The target is a lysozyme inhibitor LprI-like N-terminal domain-containing protein from Acidobacteriota.

Target sequence: MKLAALFLILFATAAGSSLRQDTQKPDPCAKALSQADMNDCWGREYKAADATLNQVYRQLVSKLDDQEKAQLKEAESAWLKYRDANCEFVADQYKGGTMRPMAHAICLTDMTKNRTAELRIQIEERDR

Starting nanobody, numbered sequentially along its chain: QVQLQESGGGLVQPGGSLRLSCAASGFTSSVKALGWFRQAPGKEREFVAASSWSGDSTNYADSVKGRFTISTDNAKNTVYLQMNSLNSGDTAVYYCAAFLLYDDDDSDLAIADYWGQGTQVTVSS

Predicted complex (target, then binder):
Amino acid sequence: MKLAALFLILFATAAGSSLRQDTQKPDPCAKALSQADMNDCWGREYKAADATLNQVYRQLVSKLDDQEKAQLKEAESAWLKYRDANCEFVADQYKGGTMRPMAHAICLTDMTKNRTAELRIQIEERDR
Amino acid sequence: QVQLQESGGGLVQPGGSLRLSCAASGFTSSVKALGWFRQAPGKEREFVAASSWSGDSTNYADSVKGRFTISTDNAKNTVYLQMNSLNSGDTAVYYCAAFLLYDDDDSDLAIADYWGQGTQVTVSS
Repeated sequence: MKLAALFLILFATAAGSSLRQDTQKPDPCAKALSQADMNDCWGREYKAADATLNQVYRQLVSKLDDQEKAQLKEAESAWLKYRDANCEFVADQYKGGTMRPMAHAICLTDMTKNRTAELRIQIEERDR
Repeated sequence: QVQLQESGGGLVQPGGSLRLSCAASGFTSSVKALGWFRQAPGKEREFVAASSWSGDSTNYADSVKGRFTISTDNAKNTVYLQMNSLNSGDTAVYYCAAFLLYDDDDSDLAIADYWGQGTQVTVSS
């Protein structure tokens, strides 16, 4: 009698339904209903992301000597100019439209969060 | 692109006063602070003063503290530098600057990212 074959079929069917959900980025502005509300919501998201970047930048600076501070300051100045230029380019697909402020703020938010993550890695390396 | 336009420079006698203005346009929503630098002939550019947009965070170089006052007009995207008790050491080209990164507690953390063309201030008898 082949009782082992029934057991394998039941395990195969149960395991297949829990795999591989893509981690979707939450849309923090999903509840905004008008373009004006979306623009305002993304403006606030950018302000929050930028405030976090500044806090993390200060934390990293506190761990650096004078030469390292000068190097980081030069890198951050170049990055800030790049962020601004890049997000103007991205937003200009909607030049003259009511979506432009939202597109601009999304670009700034995403770039700022990515930079913050890079700086956090530098903090972690120094805390080891 | 942030664009900065200075005005108000000129010739003044020792002990006199001038008021500089700087109007900002372009990416002003990304600017944390506006300020002033100066460069005397044969010298390196030096920090003079900076203010956050709200005006509740200001910094001054020691050489101008008590004589110069920085202020802002957010409705016009403009910063002012009131310069009193001028002396020959204040002769320089004065540049407006915009900061994308600004910390009023540590001027070494401030990064001037955009610059105006400059306005000449000359103090002579």

All structures and outcomes here are computed predictions, not laboratory measurements.

## Round 1

The binder's S29, in CDR1, has no stable contact with the target. Does S29→E reduce predicted affinity?

No, it seems steady. The glutamate rests against target Y46 without evident benefit, and the starting design remains the parent sequence.

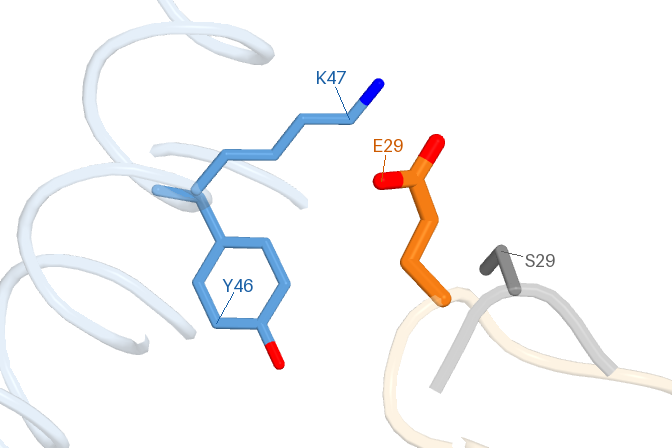
S29→E beside target Y46 and K47, with the old side chain gray, the new one orange and target residues blue. These views use one predicted model apiece and draw its polar contacts as dashes; the text follows the consensus of the predictions, so the two can differ.

## Round 2

In CDR3, binder D113 hydrogen-bonds to target S77 and leans on K81. Does D113→A raise, lower or preserve predicted binding?

It raises it, and this variant becomes the parent sequence. Alanine keeps only the K81 contact, but binder L101 now reaches target N54, and binder I111 reaches target Y57 and E76. Partly burying a carboxylate may have cost more than its hydrogen bond repaid.

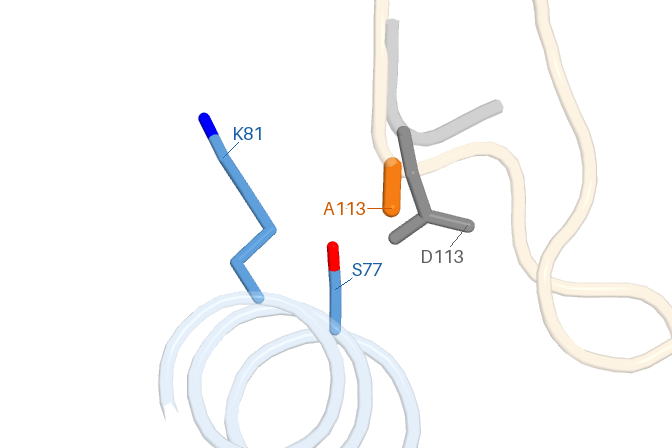
D113→A with target S77 and K81.

## Round 3

Binder I111, in CDR3, nestles among target Y57, E76, S77 and L80. Would I111→W hurt how the binder sticks?

Yes, it is predicted to hurt badly. No reliable bound arrangement emerges, so the new contacts are unknown. Tryptophan is probably too large for the space that isoleucine fills.

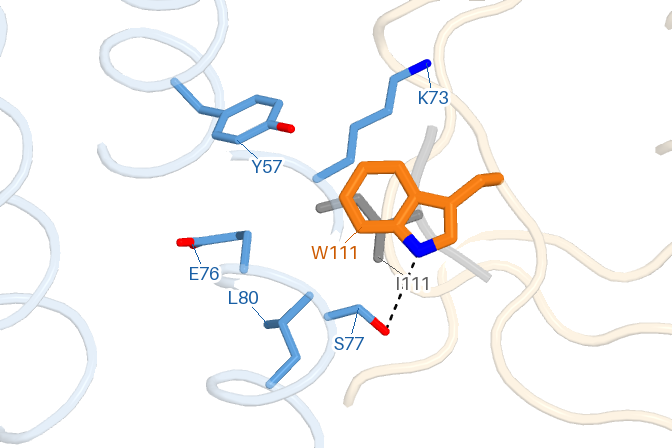
I111→W with target Y57, K73, E76, S77 and L80.

## Round 4

In the parent sequence, F27 of CDR1 has no lasting target contact. For predicted binding, is F27→S an upgrade or a downgrade?

Neither; it is a sideways move and is not kept. Serine touches target E88, while binder I111 loses target Y57. The aromatic ring apparently contributes little in this background.

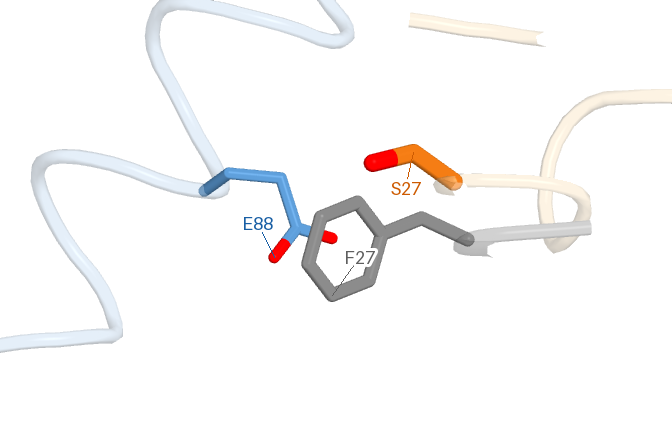
F27→S near target E88.

## Round 5

Binder Y102, in CDR3, makes no consistent contact with the target. Is the Y102→S variant going to bind worse?

Yes, far worse by prediction, and the complex can no longer be modelled with confidence. Target contacts do not explain this. The tyrosine may brace CDR3 in the shape its neighbors need for binding.

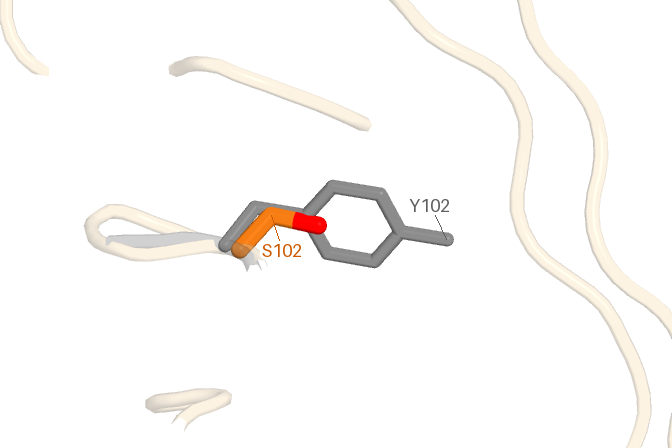
Y102→S, with no target residue close enough to draw.

## Round 6

Binder S30, in CDR1, hydrogen-bonds to target D84. Does S30→R reduce affinity?

Yes, computed affinity decreases. Yet the arginine forms salt bridges with target D84 and E88, hydrogen-bonds to H104, and lies against Y46, D84 and L108. These contacts alone do not explain the decline; perhaps immobilizing and desolvating a long, charged side chain outweighs them.

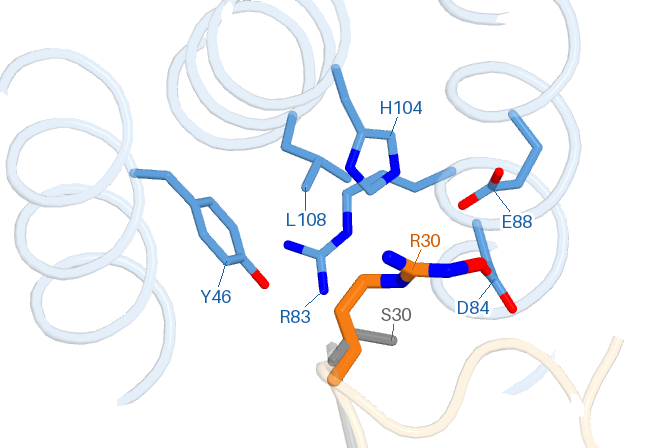
S30→R among target Y46, D84, E88, H104 and L108.

## Round 7

Binder L101, in CDR3, sits against target N54 and Y57. Does L101→Y raise, lower or preserve predicted binding?

It lowers it. Tyrosine keeps both partners, and binder L109 gains a backbone hydrogen bond to target Y57, but binder Y114 loses its hydrogen bond to target D84. The larger ring may nudge the loop out of its preferred seating.

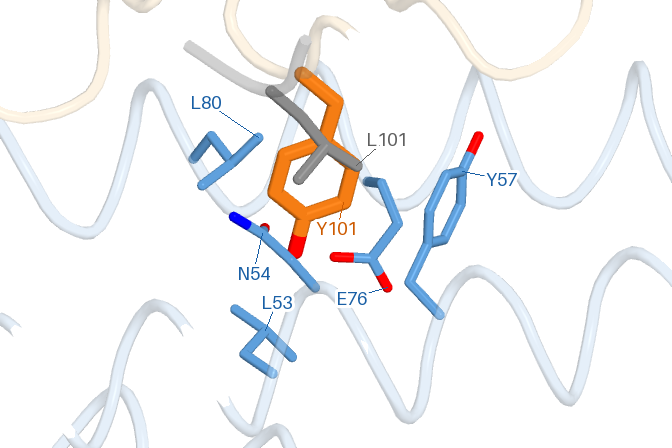
L101→Y with target N54, Y57, E76 and L80.

## Round 8

Binder A113 touches target K81. Would A113→L hurt how the binder sticks?

No, it is predicted to help, and it joins the parent sequence. Leucine reaches target L80 as well as K81, suggesting that this helical surface rewards added nonpolar contact.

Elsewhere, binder F27 settles against target H104 and L108, and binder S30 switches its hydrogen bond from target D84 to Y46. Binder L101 and I111 lose target N54 and Y57, respectively. Some of the gain may come from this wider adjustment.

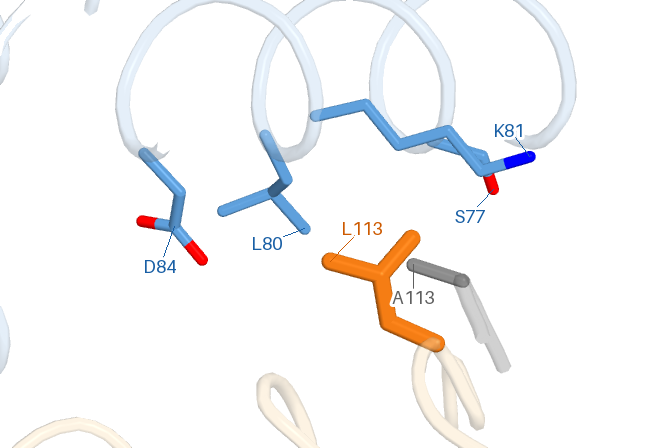
A113→L with target S77, L80, K81 and D84.

## Round 9

Binder A110, in CDR3, makes a backbone hydrogen bond to target K73. For predicted binding, is A110→I an upgrade or a downgrade?

A downgrade. The backbone bond survives, but binder S30 loses its hydrogen bond to target Y46, and binder L101 trades target L80 for N54. Isoleucine finds no new partner, so it may leave a greasy group exposed or strain the loop with its branched shape.

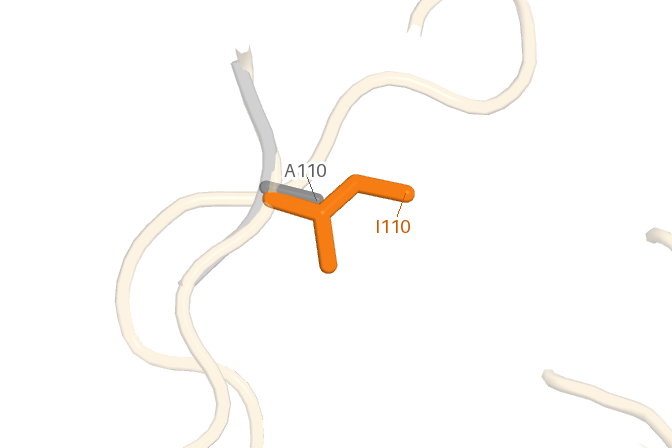
A110→I, with no target residue near enough to show.

## Round 10

The parent sequence still has A110, with its backbone bond to target K73. Is the A110→Q variant going to bind worse?

No, it is expected to bind better, and the mutation is carried forward. The backbone bond persists, and binder L101 again trades target L80 for N54, so that exchange cannot explain the opposite outcomes. This time binder S30 keeps its bond to target Y46. A polar side chain plausibly suits a position facing water.

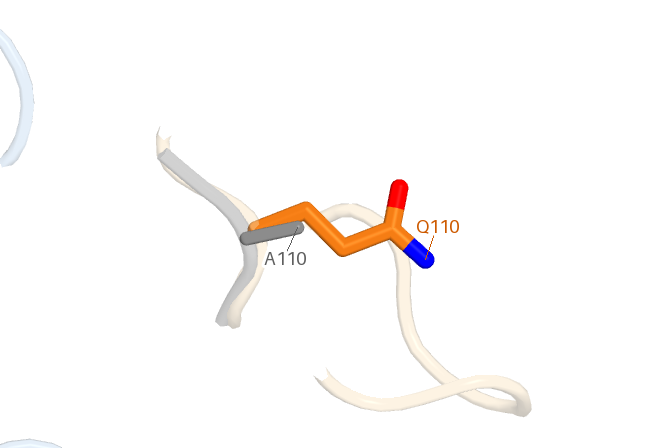
A110→Q, with no target residue within drawing range.

## Round 11

Binder I111 now lies against target K73, E76, S77 and L80. Does I111→Q reduce affinity?

Yes, predicted affinity falls sharply. Glutamine retains only K73, while binder L101 leaves target N54 for E76 and L80. A polar amide is probably a poor match for a surface formed by leucine and the carbon portions of neighboring side chains.

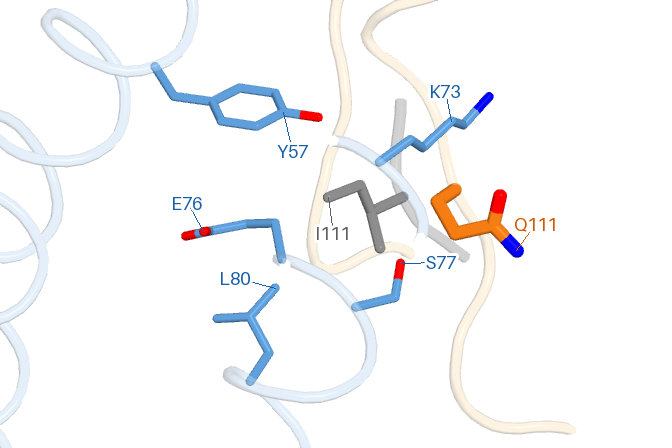
I111→Q beside target Y57, K73, E76, S77 and L80.

## Round 12

Binder I111 remains in place against target K73, E76, S77 and L80. Does I111→S raise, lower or preserve predicted binding?

It lowers it greatly, leaving no trustworthy model of the complex. Serine is likely too small and polar to fill the site. Taken with tryptophan and glutamine, it suggests that both size and hydrophobicity matter here.

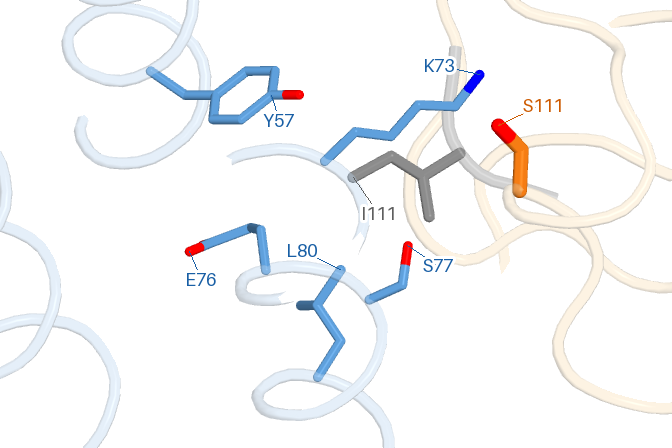
I111→S among target Y57, K73, E76, S77 and L80.

## Round 13

Binder S29 now has a backbone hydrogen bond to target K47. In this setting, is S29→E an upgrade or a downgrade for predicted binding?

Neither, and serine stays. The glutamate holds no persistent target contact. Two neutral results in different backgrounds suggest that little depends on this side chain.

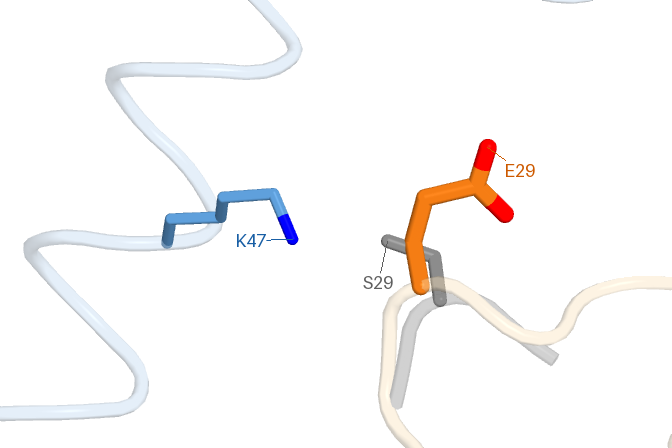
S29→E near target K47.

## Round 14

Binder D108, in CDR3, touches target K69 and forms a salt bridge with it. Is the D108→Y variant going to bind worse?

No, it is predicted to bind about equally, and the parent sequence stands. Tyrosine rests on target K69 and A70 and makes a backbone hydrogen bond to Y57, which may offset the lost salt bridge.

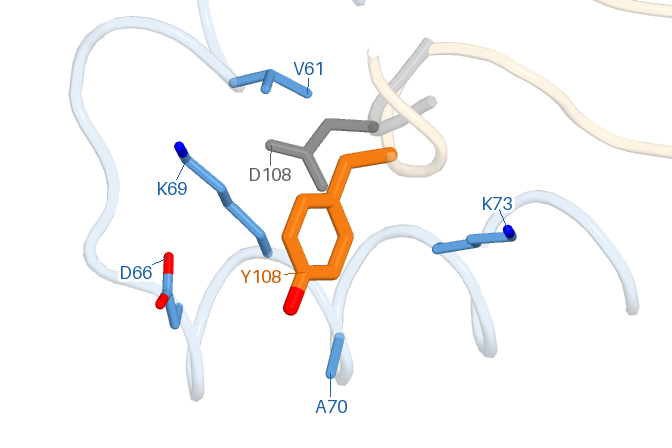
D108→Y with target V61, D66, K69, A70 and K73.

## Round 15

Binder L101 contacts target N54 and Y57. Does L101→V reduce affinity?

No, modelled affinity seems steady, and leucine is retained. Valine keeps only Y57, and binder S107 loses its backbone hydrogen bond to target K73. The position appears to tolerate a smaller aliphatic group better than tyrosine's bulky ring.

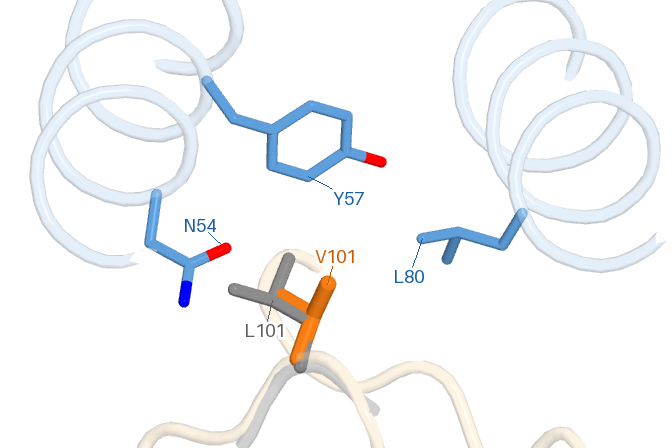
L101→V with target N54, Y57 and L80.

## What the predictions favor

The best design carries A110→Q/D113→L, the latter reached by way of alanine. It is predicted to bind far better than the starting nanobody, with a confidently modelled interface.

Final sequence: QVQLQESGGGLVQPGGSLRLSCAASGFTSSVKALGWFRQAPGKEREFVAASSWSGDSTNYADSVKGRFTISTDNAKNTVYLQMNSLNSGDTAVYYCAAFLLYDDDDSDLQIALYWGQGTQVTVSS

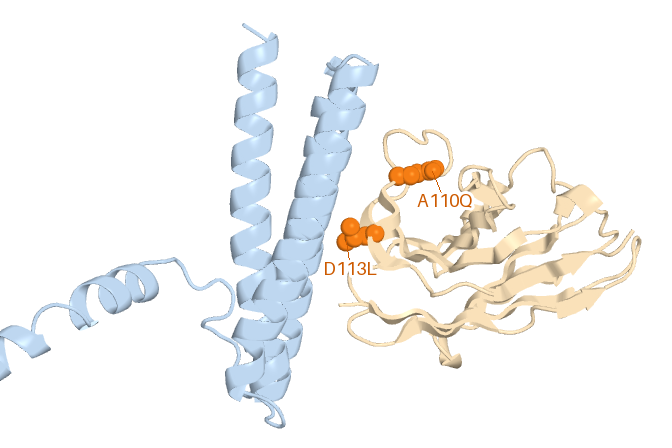
The final complex, with the target pale blue, the binder pale orange and the side chains that differ from the start as orange spheres.

The predictions favor a hydrophobic CDR3 surface laid against the target's helices. Binder I111, contacting target K73, E76, S77 and L80, tolerates none of the replacements tried. At binder position 113, leucine against target S77, L80 and K81 does better than alanine, which does better than aspartate. Position 101 accepts leucine or valine against target Y57. Binder L100 and L109, both untested, extend this surface over target L80, Y57, R58 and V61.

Around that core, the models prefer glutamine at binder position 110 and retain Y102, possibly as loop support. Binder K32 and D103 form salt bridges with target D50 and R58, respectively, and binder Y114 hydrogen-bonds to target D84, though no mutation tests their worth. Positions 27, 29 and 108 tolerate the changes tried.

The predictions argue against very bulky or polar residues at binder position 111, tyrosine at 101, serine at 102, isoleucine at 110, and arginine at 30, despite the extra contacts that arginine makes.